# A Nanobody Against EngB, Mutation by Mutation

The target is the probable GTP-binding protein EngB from Candidatus Kinetoplastibacterium.

Target sequence: MSLLHTASFYISSQRTNQLPPESEPEICFLGRSNVGKSTAINIITNQKRLAFSSKTPGRTRLINMFSLKKNENIFGYLVDIPGYGYSTLSTKEQKDIGITITDYIKNRKSIESFVLLLDVRRGITSLDLQLINLINPLNKPLVILITKTDKLNYEKRIKTKNHIEKQLESFNNIKTIINFSAKQKTGVSELSDYIERLILFKKDRI

Starting nanobody, numbered sequentially along the chain, as is the target: QVQLVESGGGLVQAEGSLRLSCLVSGDISSFYLMGWYRQAPGKQREFVARITGSGLTEYADSVRGRFTISKDNSKKTLYLQMGSLQPEDTAVYYCRLIDYDSYWGQGTQVTVSS

This is the structural model for those sequences.
């Protein structure tokens, strides 16, 4: 029985102050447009269309929350933040997305962990680094997913992971770096186990 | 109605082993988190080990490497295999199941003599 398979759409919002009151743990997914964020969410929840692709610009400018629940009891949320760096958006639209991302990250205290997706072929971009630097002083765990690793053989996957680890070694909040492929199901269990552990162990209070 | 019945406690020599069982009257596969806790005389109840419905485990530092938690869904039973027991492991051991609300057993005494 996996808690992640209970995921269902809960709410969408353009702004953080329109989200429901903070209560249960939130796991925040971040990444550039088209990095595979929606696909990763759909794979770990075992659902085809829970999260939407960022290929249609207007559909991904919202914060989307997905509840993890049994019956009416919510254990936590997966939060899908708008993708950044989408080249077909105007300068104003990109700035608005940046404001939304920054506001959510800085002001939403229910966030227990961040998951940042990086495309293996692009590596760490300047926008990714800005985001990592924004998260670092919050002292909350950050998981790095290196996506689309099915494009690389085993040796190149190890080399790429090691290179990224070296680039990020100065950040003390990085919990793990996972080679992830939705197509090959690589890293799916590792990510799923991390999230399930984080949410469920919060319920173990005396 | 969920009922939890612990068994397998008793007196054992230091360095010995015991296996605790927790029989669940309901469907154990419906719980997202299961665990063992203990309370020594004059101390607060403390975490020992836990396992998720999907099989992920966590242990207190004091028991890591010596104790193993497991479950058997078909037998509706949660287990704690305790090895290399020391006098400081002496306590009442409680089974706990969590589905959002939590359920506790009545406990089973484990006494480790030196």
């Amino acid at each position: 029985m996996s808690l992640l398979h209970t995921a269902s759409f809960y709410i969408s919002s353009q702004r953080t102050n329109q989200l429901p009151p903070e209560s249960e743990p939130e796991i925040c997914f971040l990444g550039r447009s088209n990095v595979g964020k929606s696909t990763a969410i759909n794979i770990i929840t075992n659902q085809k269309r829970l999260a939407f692709s960022s290929k249609t610009p207007g559909r991904t400018r919202l914060i989307n929350m997905f509840s993890l629940k049994k019956n009416e009891n919510i254990f936590g949320y997966l939060v899908d933040i708008p993708g950044y760096g989408y080249s077909t958006l105007s300068t104003k639209e990109q700035k608005d997305i940046g404001i939304t991302i920054t506001d959510y990250i800085k002001n939403r205290k229910s966030i227990e962990s961040f998951v940042l997706l990086l495309d293996v072929r692009r590596g760490i971009t300047s926008l990714d680094l800005q985001l990592i630097n924004l998260i670092n002083p919050l002292n909350k765990p950050l998981v790095i997913l290196i996506t689309k690793t099915d494009k690389l053989n085993y040796e190149k996957r190890i080399k790429t992971k090691n290179h990224i680890e070296k680039q990020l070694e100065s950040f003390n909040n990085i919990k793990t770096i996972i080679n992830f492929s939705a197509k090959q199901k690589t890293g799916v269990s590792e990510l799923s186990d991390y999230i399930e552990r984080l949410i469920l162990f919060k319920k173990d209070r005396i | 109605q969920v009922q939890l019945v612990e068994s397998g406690g008793g007196l054992v020599q230091a360095e010995g082993s015991l296996r605790l069982s927790c029989l669940v009257s309901g469907d154990i596969s419906s719980f997202y988190l299961m665990g063992w806790y203990r309370q020594a005389p004059g101390k607060q109840r403390e975490f020992v080990a836990r396992i998720t419905g999907s099989g992920l485990t966590e242990y207190a530092d004091s028991v890591r490497g010596r104790f193993t938690i497991s479950k058997d869904n078909s037998k509706k039973t949660l287990y704690l295999q305790m090895g290399s027991l020391q006098p400081e492991d002496t306590a009442v051991y409680y089974c706990r199941l969590i589905d959002y609300d939590s359920y506790w057993g009545q406990g089973t005494q484990v006494t480790v003599s030196s």

Everything below is computed rather than measured: the structures are modelled, and the judgements of binding come from a model's own view of the interface.

## CDR2 and CDR3 against the C-terminal helix

The first mutant, L56A/E58D, makes two CDR2 side chains smaller, and the model ranks it level with the parent sequence, here the starting nanobody. In the parent, Leu56 packs against the target's Asp193 and Arg197, while Glu58 rests on the target's Phe201. Ala56 and Asp58 keep those same contacts, although the nanobody's Arg50 no longer packs against the target's Asp204. Asp58 also keeps the negative charge of Glu58. The likely lesson is that modest trimming is tolerated here. With no gain, the parent sequence is unchanged.

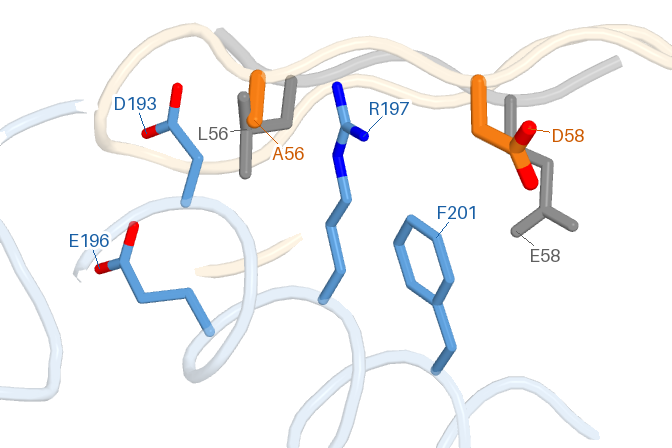
L56A/E58D beside the target's Asp193, Glu196, Arg197 and Phe201, with old side chains in gray, new ones in orange and target residues in blue. Here and below, any dashes link polar atoms that lie close in one sampled model; the description keeps to bonds found in a majority of the models.

T52Y/Y100D pairs a CDR2 mutation with one in CDR3, and it is predicted to bind more weakly. Thr52 sits on the target's Leu200 and Phe201. Tyr100 hydrogen-bonds to the target's Glu24 and packs on Asn73, Phe75 and Lys203. The model cannot place the mutant reliably, so neither new side chain has contacts to compare. Asp100 has no aromatic ring to cover Phe75, which may be part of the cost, but the pair does not show which mutation matters more. The parent sequence stays.

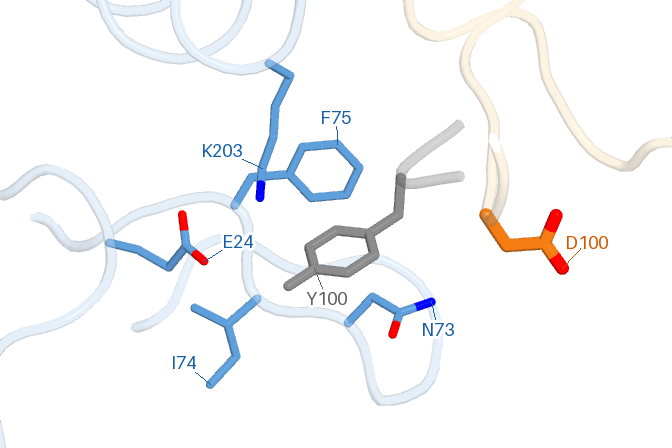
Y100D laid onto the parent's pose, near the target's Glu24, Asn73, Ile74, Phe75 and Lys203.

T52R/L56Y enlarges two CDR2 residues that face the same target helix, and the model ranks it lower. Thr52 touches the target's Leu200 and Phe201, and Leu56 touches Asp193 and Arg197. Once both are replaced, no trustworthy arrangement of the complex emerges. Arg52 and Tyr56 are both much larger than what they replace, so crowding is a reasonable suspicion, though the two effects cannot be separated. The parent sequence carries on as before.

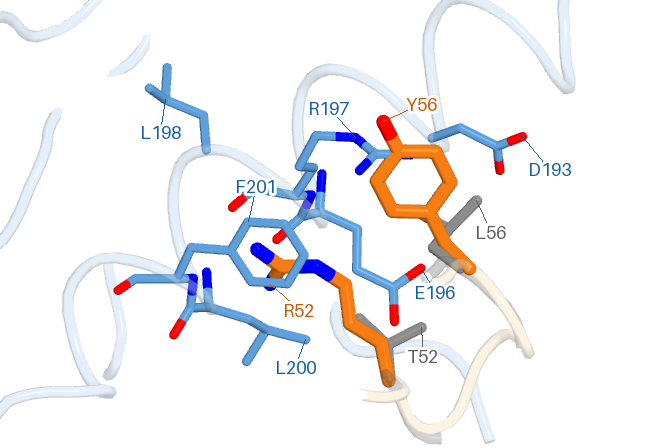
T52R/L56Y laid onto the parent's pose, near the target's Asp193, Glu196, Arg197, Leu200 and Phe201.

## CDR1 and its neighbors

Y32R/L56F changes one residue in CDR1 and one in CDR2, and is less likely to bind, by the model. Tyr32 spreads over the target's Met1, Leu3, Lys70, Phe75 and Leu200, a largely hydrophobic patch with one positive charge. Arg32 would bring a second positive charge close to Lys70, a plausible source of repulsion. Leu56 changes at the same time, however, and the mutant's pose is too uncertain to apportion blame. Neither mutation is kept.

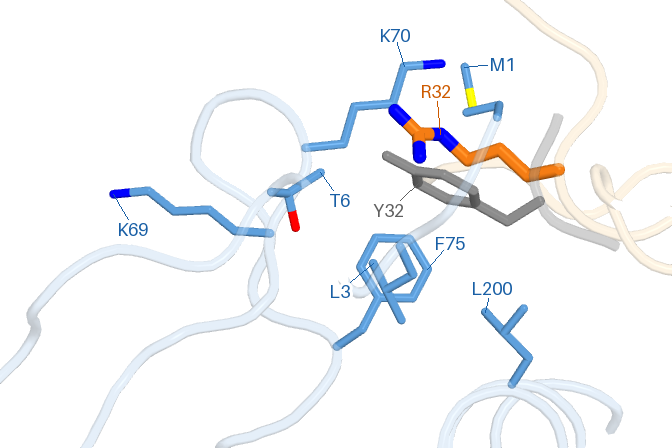
Y32R laid onto the parent's pose, near the target's Met1, Leu3, Lys70, Phe75 and Leu200.

S30A/Y100Q is also predicted to be harmful. In the parent, the backbone of Ser30 in CDR1 hydrogen-bonds to the target's Lys70, and Tyr100 in CDR3 makes its hydrogen bond to Glu24 and packs on Asn73, Phe75 and Lys203. The model gives no dependable position for either replacement. Gln100 is polar and could still hydrogen-bond, but it lacks an aromatic ring, which may be what this spot misses. Ala30 still has a backbone, so its share of the loss is unclear. The parent sequence remains in place.

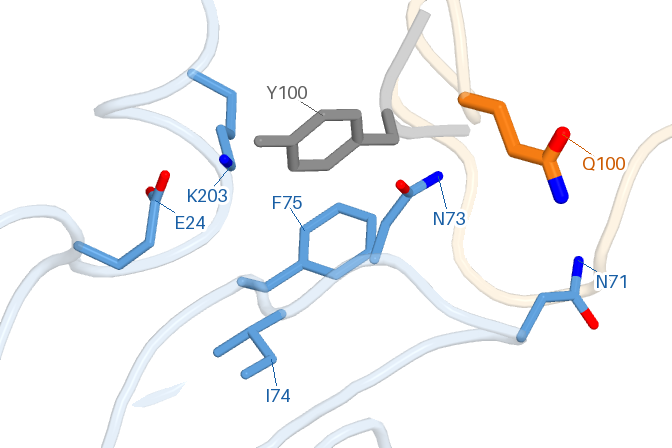
Y100Q near the target's Glu24, Asn71, Asn73, Phe75 and Lys203.

## The center of CDR2, with CDR3

R50Y/Y100T alters a charged CDR2 residue and the CDR3 tyrosine together, and ranks lower than the parent sequence. Arg50 forms a salt bridge with the target's Asp204 and packs on both Asp204 and Phe201. Tyr50 cannot carry the positive charge that the salt bridge needs, and Thr100 is far smaller than the tyrosine it replaces. Either change could plausibly hurt, and the uncertain pose does not say which does. The parent sequence is retained.

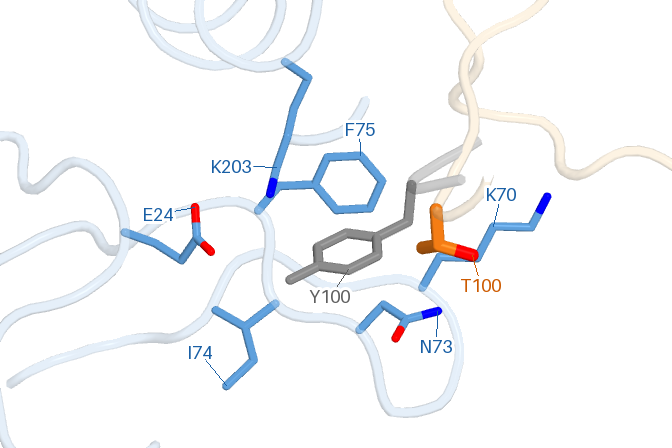
Y100T laid onto the parent's pose, near the target's Glu24, Lys70, Asn73, Phe75 and Lys203.

G53W/E58M places two larger or greasier side chains in CDR2, and its predicted affinity is lower. Gly53 only grazes the target's Met1, and Glu58 packs on Phe201. Trp53 is the largest side chain available, placed where there was none, so a clash is easy to imagine. Met58 removes a negative charge that Asp58 preserved in the first mutant. With no reliable pose, the pair leaves both explanations open, and the mutant is set aside.

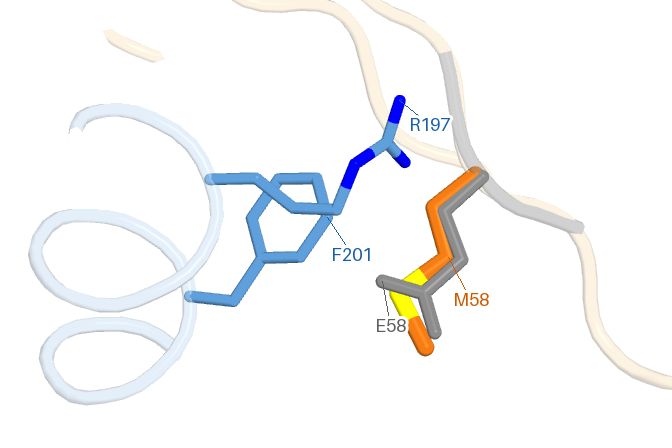
E58M laid onto the parent's pose, near the target's Arg197 and Phe201.

E58R/I98T joins a charge reversal in CDR2 to a loss of hydrophobic surface in CDR3, and the model expects weaker binding. Glu58 lies on the target's Phe201, while Ile98 packs against Lys203 and Asp204. Arg58 flips the sign of the charge at its position, which may be the more disruptive step, but Thr98 also gives up part of a greasy contact. The mutant has no well-defined pose to settle the matter. The parent sequence is still the starting nanobody.

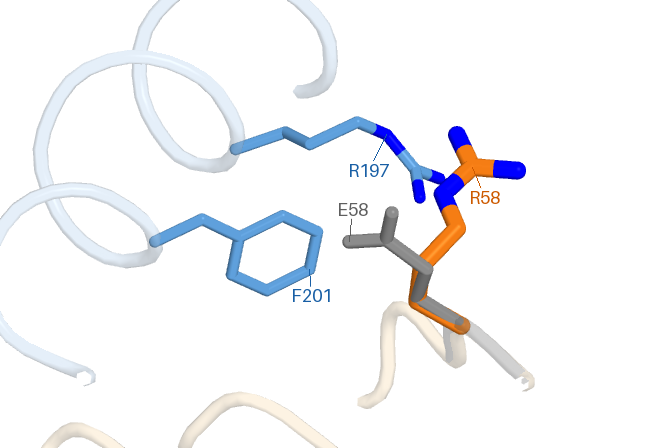
E58R laid onto the parent's pose, near the target's Arg197 and Phe201.

## The far end of CDR2

T57Y stands alone, and it is predicted to be harmless: the mutant and the parent sequence rank about equal. Thr57 contributes a hydrogen bond from its backbone to the target's Arg197. In the mutant that bond is gone, and Tyr57 merely comes near Arg197. The contacts do not explain why losing the bond costs nothing. A tie is no reason to change, so Thr57 stays in the parent.

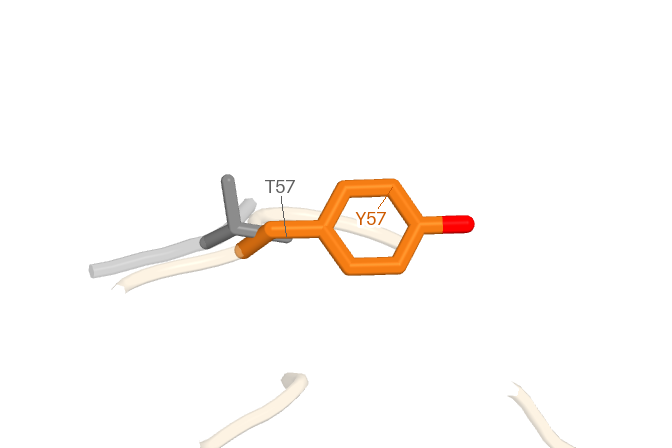
T57Y in CDR2, with no target residue close enough to be drawn.

## CDR1 and CDR2 on the N-terminal patch and helix

F31I/E58D joins a CDR1 mutation to the CDR2 change already seen beside L56A, and it is far more likely to bind, by the model. Phe31 has no steady contact with the target. Ile31 packs on the target's Met1, Leu3, Thr6, Lys70 and Phe75, and Asp58 keeps its place on Phe201. There is a price: the Ser30 backbone loses its hydrogen bond to Lys70, and Tyr32 no longer packs on Leu3 or Lys70. The new hydrophobic contacts of Ile31 probably outweigh those losses, although the pair does not isolate them from E58D. Both mutations are carried forward into a new parent sequence.

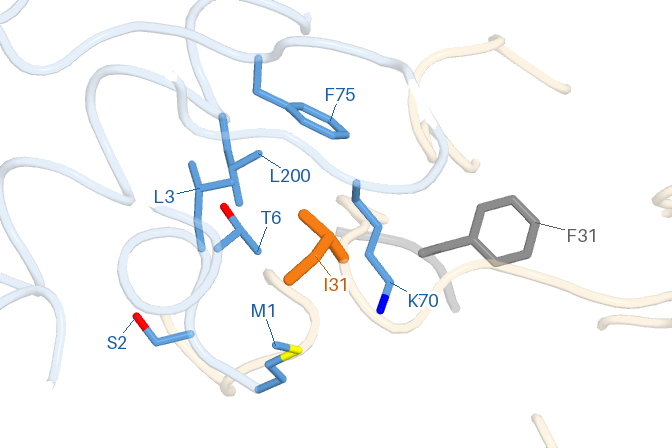
F31I with the old binder laid onto the new pose, near the target's Met1, Leu3, Thr6, Lys70 and Phe75.

T57Y returns on this new parent, and this time it is predicted to bind more tightly, a plain improvement. The recorded contact is the same before and after: the backbone of residue 57 hydrogen-bonds to the target's Arg197, with Thr or Tyr alike. The contacts therefore do not account for the gain. What can be said is that the value of Tyr57 depends on its surroundings, since the same mutation made no difference in the starting nanobody. T57Y joins F31I and E58D in the parent sequence.

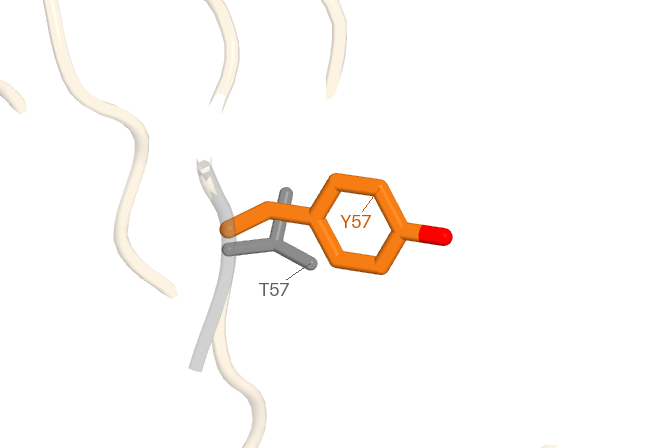
T57Y in the newer parent, with no target residue close enough to be drawn.

## CDR2 position 56

L56F, now tested alone, ranks far lower. In the current parent, Leu56 packs on the target's Asp193, Glu196 and Arg197. The model finds no convincing placement once Phe56 takes over. Phenylalanine is hydrophobic too, so greasiness alone does not seem to be enough; its larger, rigid ring may simply fit badly. Leu56 remains.

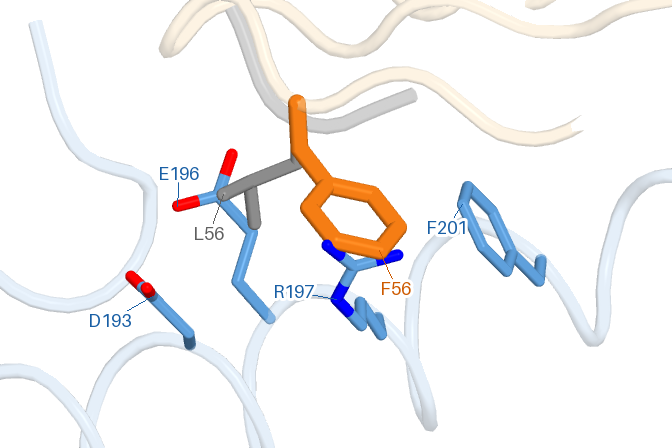
L56F laid onto the parent's pose, near the target's Asp193, Glu196, Arg197 and Phe201.

L56P tests the same position with a compact side chain, and its predicted affinity is also much lower. The contacts of Leu56 with Asp193, Glu196 and Arg197 have no reliable counterpart in the mutant. Proline restricts the backbone in a way that leucine and alanine do not, which could disturb the loop. Leucine keeps its place in the parent sequence.

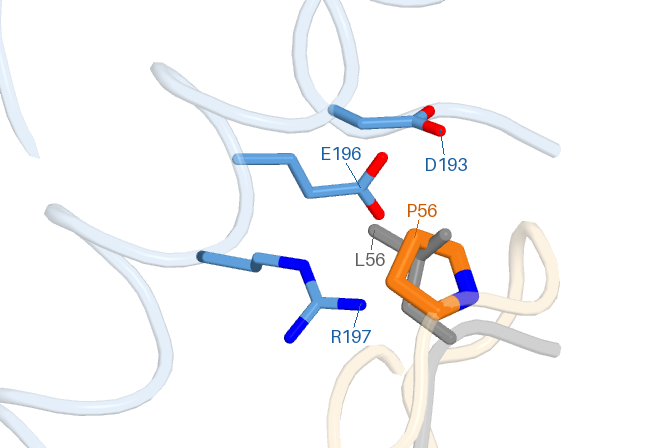
L56P near the target's Asp193, Glu196 and Arg197.

## CDR3 and the charged center of CDR2

Y100N isolates the CDR3 tyrosine, and the model predicts much weaker binding. Tyr100 hydrogen-bonds to the target's Glu24 and packs on Asn73, Phe75 and Lys203. Asn100 makes only glancing approaches to Lys70, Asn71 and Asn73. The neighboring Asp99 gains a backbone hydrogen bond to Asn73, but that does not rescue the mutant. The missing aromatic ring is the likeliest reason, and Tyr100 is kept.

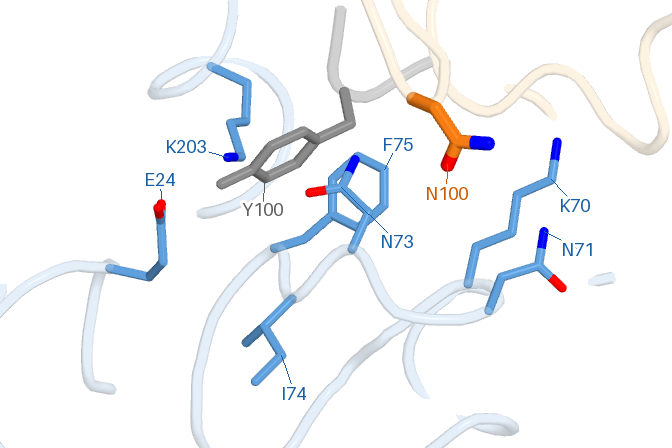
Y100N near the target's Glu24, Lys70, Asn71, Asn73, Phe75 and Lys203.

R50Y likewise isolates a position seen earlier only in a pair, and it is predicted to be strongly harmful. Arg50 packs on the target's Phe201 and forms a salt bridge with Asp204. Tyr50 could offer a ring to Phe201, but it has no positive charge for Asp204, and the modelled complex becomes unreliable. Losing that charge pairing is the natural suspect. The parent sequence holds.

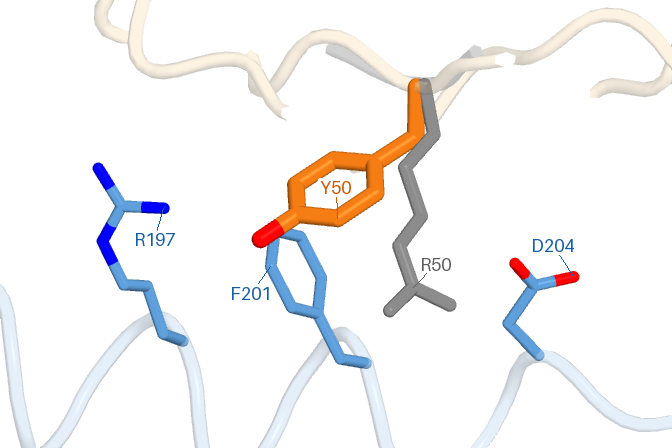
R50Y laid onto the parent's pose, near the target's Arg197, Phe201 and Asp204.

R50G/L56F removes the arginine side chain altogether and brings back Phe56, and the model ranks it far below the parent. Gly50 can neither pair with the target's Asp204 nor cover Phe201, and no firm pose emerges for either replacement. Since L56F was severely harmful alone, this pair cannot show how much R50G adds. Both mutations are dropped.

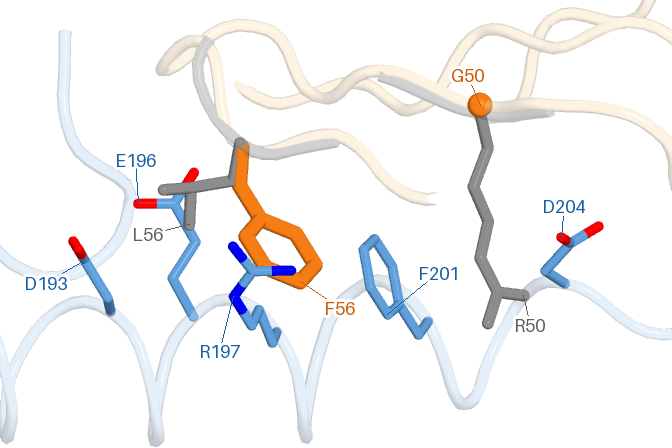
R50G/L56F laid onto the parent's pose, near the target's Asp193, Glu196, Arg197, Phe201 and Asp204.

The best design overall is therefore the starting nanobody with F31I, T57Y and E58D. It ranks far above the start, with moderate confidence in its predicted interface.

Final nanobody: QVQLVESGGGLVQAEGSLRLSCLVSGDISSIYLMGWYRQAPGKQREFVARITGSGLYDYADSVRGRFTISKDNSKKTLYLQMGSLQPEDTAVYYCRLIDYDSYWGQGTQVTVSS

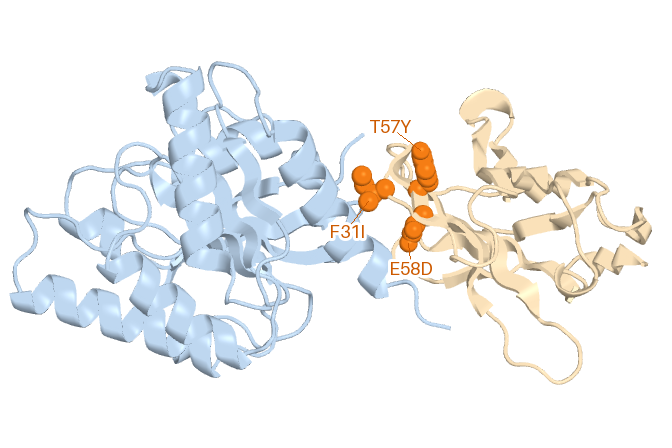
The whole final complex, with the target in pale blue, the nanobody in pale orange and the side chains that differ from the start as orange spheres.

## What this target wants from a binder

The predictions favor a nanobody that reaches both the target's C-terminal helix and tail and the patch formed by Met1, Leu3, Thr6, Lys70 and Phe75. For that patch, a compact hydrophobic residue at position 31 looks best, though Ile31 was tested only alongside E58D.

Position 100 calls for tyrosine. Asn100 alone was severely harmful, and the pairs carrying Asp, Gln or Thr there also fell, so small or polar replacements are best avoided. Position 50 calls for arginine, whose positive charge meets the target's Asp204; Tyr50 failed alone, while Gly50 failed only in a pair.

Position 56 favors leucine. Alanine was tolerated beside E58D in the starting nanobody, but phenylalanine and proline were each strongly harmful alone in the later parent. At position 58, aspartate is acceptable, while methionine and arginine appeared only in losing pairs. Tyr57 is worth having in the final setting, for reasons the contacts do not reveal.

More tentatively, the predictions favor leaving Thr52, Tyr32 and Ile98 alone, and avoiding bulk at Gly53, since changes there lost only in company with others.